# Side-chain swaps in a nanobody modelled against an SCP-2 family protein

A lysine projecting from a helix was the most distinctive residue of the site on the target, an SCP-2 sterol transfer family protein from Gammaproteobacteria. Its side chain offered both a positive charge and a stretch of hydrocarbon, and nearby lay a strand with backbone groups available for hydrogen bonding.

Target sequence: MAELFTTEWIVDFSKLWNTDEEMDNYFFTIGFDSIIGYGFIGEDKPRAVLMIEEGKVISAGQYRNQELNWDLRASKESWLEWVNEGFGVLKLGTVVASGKLQFLAGDYHRMIRNPSLAKAFLRHFELMGRVKTS

Starting nanobody (VHH): QVQLQESGGGSVQAGGSLRLSCVASGSISSLELADWYRQAPGKQRELVAGILGDGYTYYGDFVKGRFTISRDNAKNTVYLQMDSLKPEDTAVYYCAALVTDELGDAQRYWGHGTQVTVSS

This is the structural model for those sequences.
Amino acid sequence: MAELFTTEWIVDFSKLWNTDEEMDNYFFTIGFDSIIGYGFIGEDKPRAVLMIEEGKVISAGQYRNQELNWDLRASKESWLEWVNEGFGVLKLGTVVASGKLQFLAGDYHRMIRNPSLAKAFLRHFELMGRVKTS
Amino acid sequence: QVQLQESGGGSVQAGGSLRLSCVASGSISSLELADWYRQAPGKQRELVAGILGDGYTYYGDFVKGRFTISRDNAKNTVYLQMDSLKPEDTAVYYCAALVTDELGDAQRYWGHGTQVTVSS
Repeated sequence: MAELFTTEWIVDFSKLWNTDEEMDNYFFTIGFDSIIGYGFIGEDKPRAVLMIEEGKVISAGQYRNQELNWDLRASKESWLEWVNEGFGVLKLGTVVASGKLQFLAGDYHRMIRNPSLAKAFLRHFELMGRVKTS
Repeated sequence: QVQLQESGGGSVQAGGSLRLSCVASGSISSLELADWYRQAPGKQRELVAGILGDGYTYYGDFVKGRFTISRDNAKNTVYLQMDSLKPEDTAVYYCAALVTDELGDAQRYWGHGTQVTVSS
């Protein structure tokens, strides 16, 4: 088991990402290339970063000053709730509107209006819940 | 700083067998995931097979039990046993691996590819 957004945690997540058929189908179809940071509200920097090329994680680790396309922040308690429960599009909208999930980088509104990208983002949150988290 | 080297490619008649090897060298703490892809002329690259560090395996749909992936952790080597080869299997085969460094960060590396040609 790994603590949320540690190096071990994000490497475990990257293995789930790279072996998931639905994730491959969604992100490959849309040609998703991106650098995604994950972290906590109130911190200057994200904790963990994934680099995605052609729908696959090609790099996973701690934040090292990468230029992020997406920078996702929430409280630790909120993150743990969501990785254990998952959430659909309605809950995603609610947590963003309330400020519980913040996009410090990345255009949330543009993403949610693109059905393929929104579906891919929802799937990747579901996969986060499959990581054995302490 | 990590290199992947494929070997074992070549020409074989339909129905034959080949065994591909992929040796990972350099600064490796853990080989977390290794997979084989192939790309035929004019086609997109496609997954052939993959294996996790714990031995879990997965295959592309077209394999249909003809290929077997395995690994030797002591040698940092991944194998692809290809049986019942068909002309449609003709492609360049690439090894890729997700490898951790001493800090625990993971990077994905690609080999240069090895040609497999299956004659009818």

All structures and binding changes were computed rather than measured, each outcome reflecting how a structure prediction model rated the variant's interface. Residues are numbered sequentially along each chain, without an antibody numbering scheme.

In the starting model, CDR1 and CDR2 met the target helix at Val11, Lys15 and Thr19, while CDR3 ran along the target strand from Ile58 to Gly61 and reached Arg64. In the framework, Arg45 formed a salt bridge with target Glu54, and Asp61 lay near the like-charged target Glu21. Each variant was compared with the parent sequence, meaning the best design at that point.

## L98P

Leu98, in the binder's CDR3, only grazed target Ser14, Lys15 and Val57. With proline there, predicted binding was far weaker, and leucine was kept. The model could not place the variant reliably. Proline lacks an amide hydrogen and restricts the backbone, so it may have distorted the base of the loop.

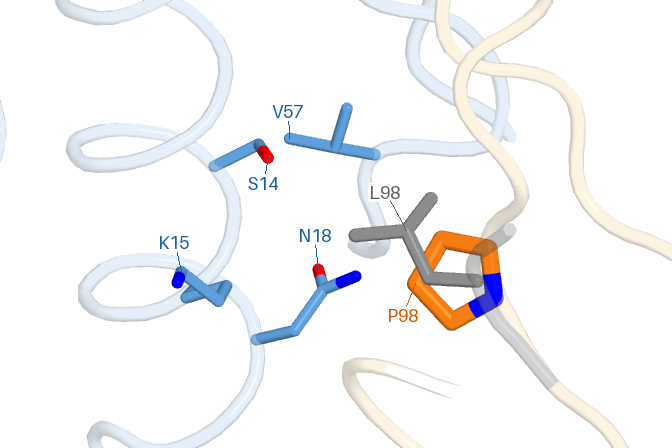
L98P laid onto the parent's pose, with the old side chain in gray, the new one in orange, and target Ser14, Lys15, Asn18 and Val57 in blue. Here and below, any dashes link polar atoms that lie close in one sampled model; the text counts only contacts that most of the models share.

## T100L

Thr100 of CDR3 made marginal contact with target Val11. The swap to leucine left predicted binding about the same and was not adopted. Leu100 rested against Val11 and binder Leu103 reached target Arg64, but packing was lost between binder Glu32 and Val11, and between binder Gln107 and target Ser59. These gains and losses may have cancelled.

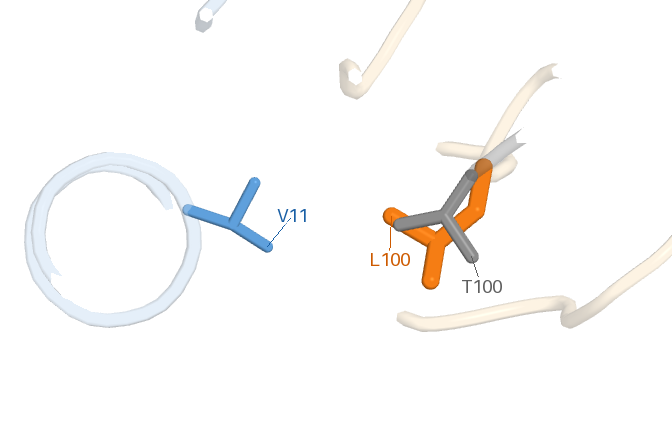
T100L beside target Val11.

## L103R/A106W

Within CDR3, Leu103 brushed target Thr7 and Arg64, while Ala106 sat against target Val11 and shared a backbone hydrogen bond with target Ala60. The double swap came out far behind in the prediction and was discarded. No dependable pose emerged. Tryptophan may have been too large to fit between helix and strand, or Arg103 may have been repelled by Arg64; the effects could not be separated.

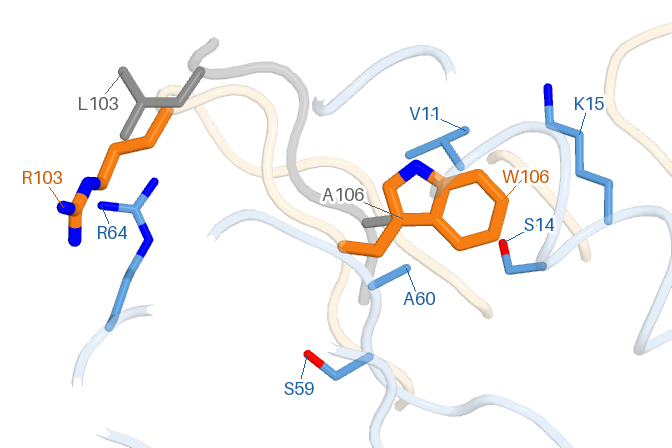
L103R/A106W with target Val11, Ser14, Lys15, Ser59, Ala60 and Arg64.

## E32D

Glu32 of CDR1 lay across target Val11 and Lys15 and formed a salt bridge with the lysine. The aspartate variant was predicted to bind much worse, so glutamate stayed. Asp32 kept both the packing and the salt bridge with Lys15 but no longer reached Val11. In this background, glutamate's extra methylene apparently supplied something that charge alone did not.

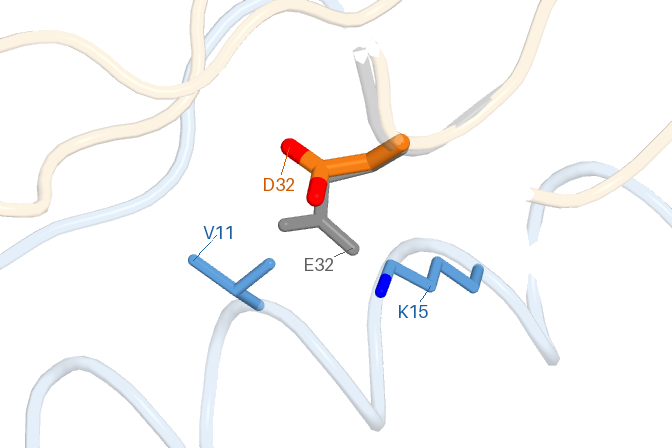
E32D with target Val11 and Lys15.

## E32R

This swap reversed the charge of binder Glu32, the neighbour of target Val11 and salt-bridge partner of Lys15. The predicted effect was strongly negative, and the parent sequence stood. The model found no convincing arrangement of the complex, plausibly because attraction to Lys15 had become repulsion.

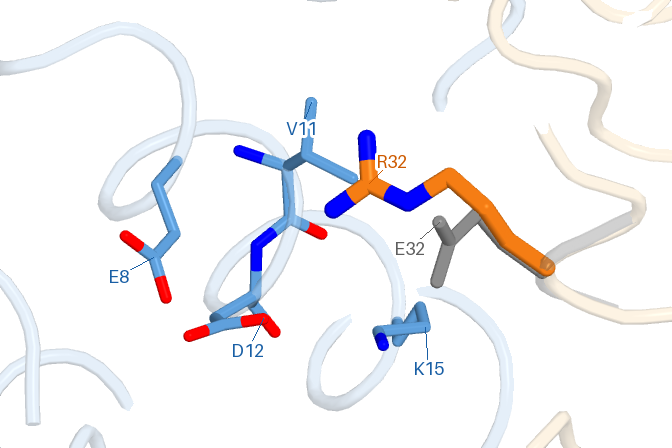
E32R laid onto the parent's pose, with target Glu8, Val11, Asp12 and Lys15.

## L33D/Y58F

Leu33 of CDR1 and Tyr58 of CDR2 both leaned on target Thr19. Replacing them with aspartate and phenylalanine made predicted binding far weaker, and neither swap was retained. The pose was too uncertain to assign contacts. Putting a carboxylate in place of a nonpolar contact seemed the harsher change, although loss of the tyrosine hydroxyl could also have mattered.

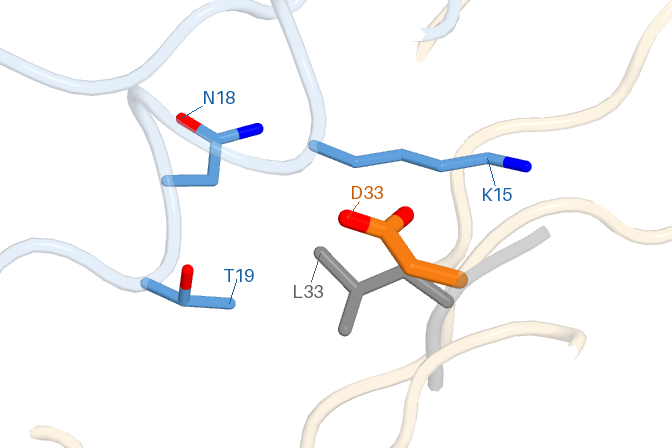
L33D near target Lys15, Asn18 and Thr19.

## G53D/T100S

Gly53 of CDR2 had no consistent contact with the target, and Thr100 of CDR3 only skimmed target Val11. This variant came out ahead in the prediction and became the parent sequence. Asp53 formed a new salt bridge with target Lys15, Ser100 remained at the fringe of Val11, and binder Asp105 gained a hydrogen bond to the backbone of target Gln62. The added acid beside the lysine was the likeliest explanation, but neither swap was tested alone.

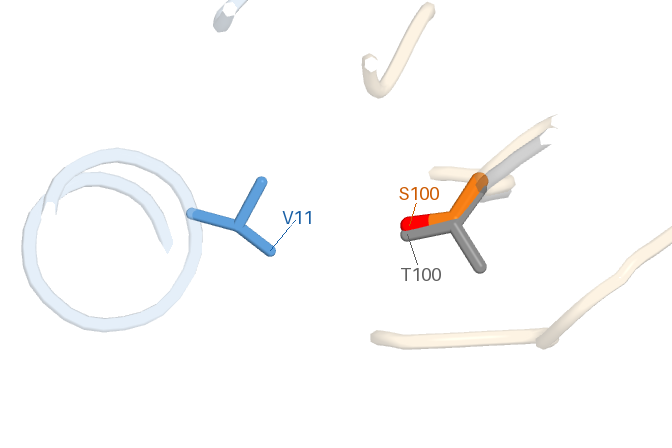
T100S beside target Val11.

## L33V/S100R

In the new parent sequence, binder Leu33 lightly touched target Lys15, Asn18 and Thr19, as binder Ser100 did Val11. With valine and arginine in their places, the variant fell far behind in the prediction and was dropped. Val33 settled against Lys15 and Arg100 against Val11, while binder Leu52 lost its packing with Lys15. That loss, or a large cation near the lysine, could have been responsible.

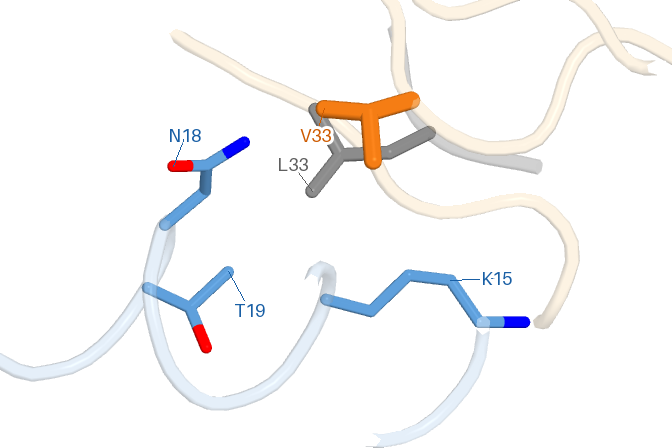
L33V with target Lys15, Asn18 and Thr19.

## L52F

Leu52 of CDR2 lay against target Lys15. Phenylalanine had a large negative predicted effect, and leucine remained. The ring contacted target Thr19 instead of the lysine, and binder Leu33 also met Thr19. Contact with the threonine seemed a poor substitute for nonpolar cover along Lys15.

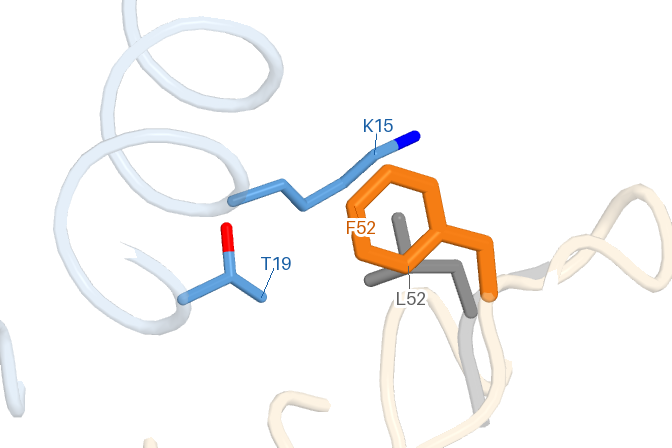
L52F with target Lys15 and Thr19.

## R108H

Arg108 of CDR3 rested on target Ile58, and their backbones were hydrogen bonded. The histidine variant was predicted to bind worse and was set aside. His108 preserved both interactions, so the contacts did not explain the decline.

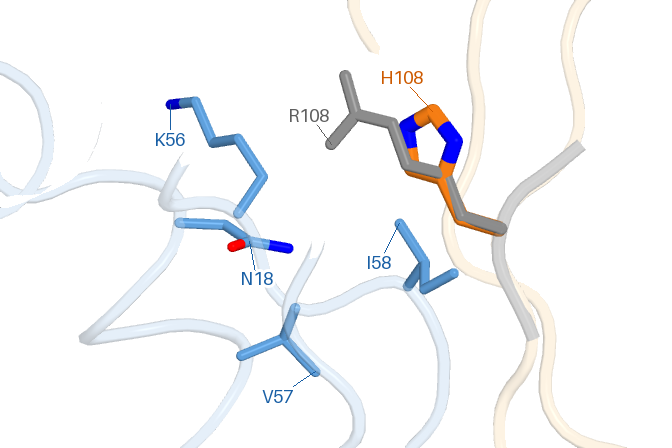
R108H with target Asn18, Lys56, Val57 and Ile58.

## E32D revisited

Binder Glu32, still touching target Val11 and salt-bridged to Lys15, was shortened again, now with Asp53 and Ser100 present. Predicted binding was essentially unchanged, and the parent sequence kept glutamate. Asp32 stayed against Lys15 but lost the salt bridge and the Val11 contact. Asp53 may have secured the lysine well enough to make position 32 less critical, which would explain why the same swap had been so costly before.

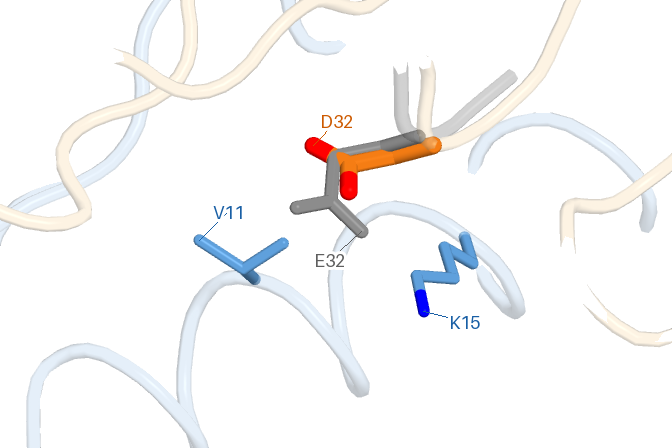
E32D beside target Val11 and Lys15.

## Y58R

Tyr58 of CDR2 contacted target Thr19. With arginine in its place, predicted binding was stronger, and the swap joined the parent sequence. Arg58 maintained the contact, and binder Leu33 regained its own packing with Thr19. The new positive charge lay near target Lys56, which would ordinarily be unfavorable. A closer fit around Thr19 may have outweighed this, though the contacts gave only a partial explanation.

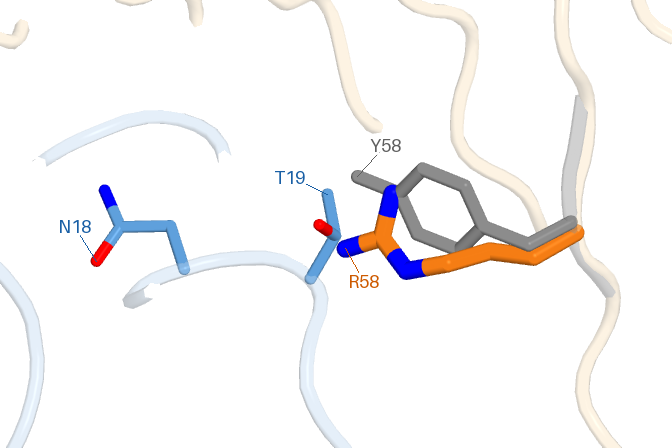
Y58R with target Asn18 and Thr19.

## D53L/R108P

Binder Asp53 formed a salt bridge with target Lys15, while binder Arg108 now touched target Lys56 as well as Ile58, its backbone partner. Leucine and proline together were predicted to bind far worse and were rejected. The complex could not be modelled with confidence. Either swap could have been damaging, since leucine cannot form a salt bridge and proline disrupts strand pairing.

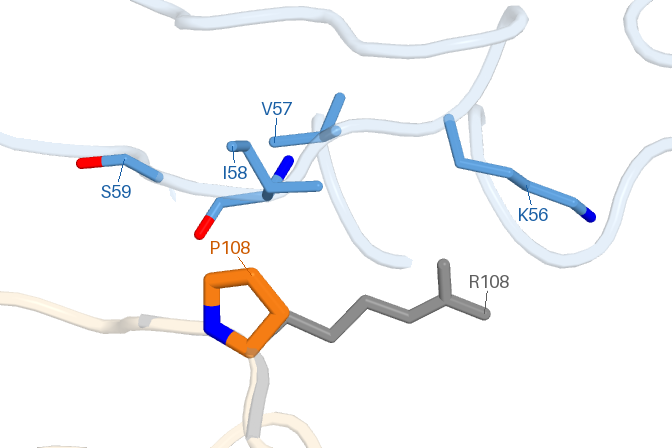
R108P laid onto the parent's pose, with target Lys56, Val57, Ile58 and Ser59.

## A106F/R108N

Ala106 and Arg108 of CDR3 made backbone hydrogen bonds to target Ala60 and Ile58, respectively, with the alanine tucked against target Val11. The predicted effect of swapping both was severely negative, leaving the parent sequence in place. No trustworthy pose was obtained. As with tryptophan earlier, an aromatic ring at position 106 may have pushed the backbones apart, but the loss of Arg108 could also have contributed.

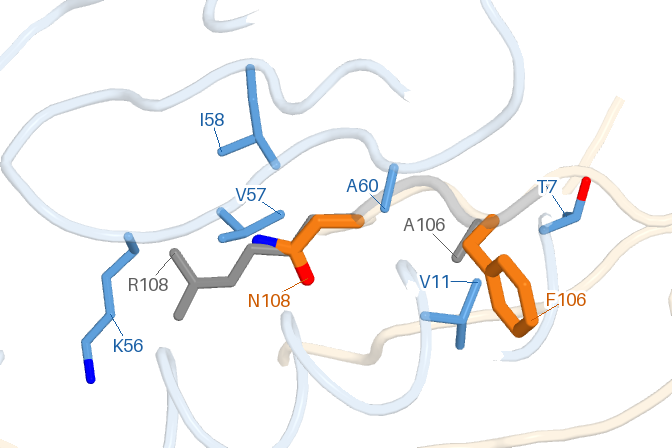
A106F/R108N laid onto the parent's pose, with target Thr7, Val11, Lys56, Val57, Ile58 and Ala60.

## S100W

Ser100 of CDR3 had only a glancing contact with target Val11. Tryptophan put the variant far behind in the prediction, and serine was kept. The indole spread over target Thr7, Glu8 and Val11, binder Leu33 reached target Asn18, and the backbone of binder Leu103 hydrogen bonded to target Arg64. These added contacts did not account for the outcome; accommodating so large a ring may have strained the loop.

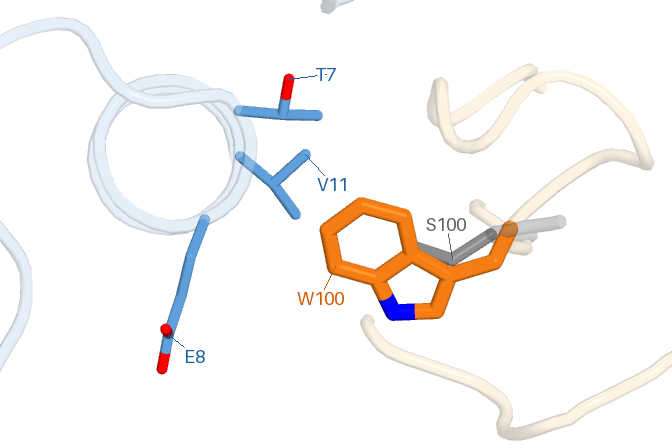
S100W with target Thr7, Glu8 and Val11.

## L52P/L98F

Leu52 of CDR2 now lay against target Lys15 and Thr19, whereas Leu98 of CDR3 merely brushed target Ser14, Lys15, Asn18 and Val57. Predicted binding was weaker after the double swap, which was not carried forward. Phe98 nestled against target Ser14, Val57 and Ile58, and binder Asp54 gained a salt bridge with Lys15. However, Pro52 made no lasting contact, and binder Gln107 lost its hydrogen bond and packing with target Ser59. The losses probably outweighed the gains, though each swap's share remained unknown.

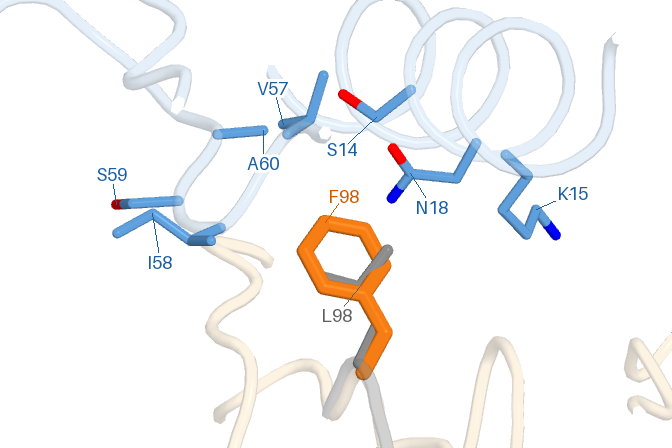
L98F with target Ser14, Lys15, Asn18 and Val57 to Ala60.

## The final design and the preferences of the site

The best design carried G53D/Y58R/T100S. It was predicted to bind better than the starting nanobody, and its interface was modelled with confidence.

Final sequence: QVQLQESGGGSVQAGGSLRLSCVASGSISSLELADWYRQAPGKQRELVAGILDDGYTRYGDFVKGRFTISRDNAKNTVYLQMDSLKPEDTAVYYCAALVSDELGDAQRYWGHGTQVTVSS

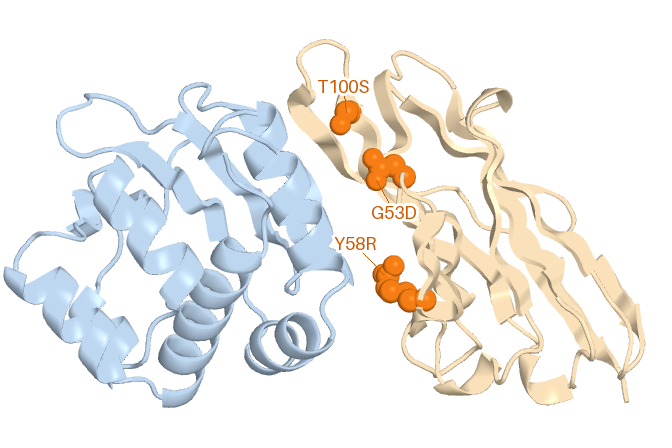
The whole final complex, with the target in pale blue, the binder in pale orange and the side chains that differ from the start as orange spheres.

At the target helix, the predictions favored surrounding Lys15 with acidic and aliphatic side chains: binder Glu32 and Asp53 for its charge, and Leu52 for its hydrocarbon stem. Aspartate at position 32 was tolerated only after G53D/T100S. Around target Thr19, the preferred combination was binder Leu33 with Arg58.

Along the target strand, they favored leaving CDR3 residues 105 to 108 intact. Asp105 paired with target Arg64, Gln107 hydrogen bonded to target Ser59, and the small Ala106 and long Arg108 made backbone bonds to target Ala60 and Ile58. Binder position 100 accepted serine, threonine or leucine.

On the binder, the predictions argued against arginine at 32, phenylalanine at 52, proline at 98, tryptophan at 100 and histidine at 108. Aromatic residues at 106, prolines at 52 or 108 and replacements for Leu33 were also disfavored, though only in paired swaps. Overall, they favored complementing the lysine and preserving the strand pairing over adding contacts through bulk.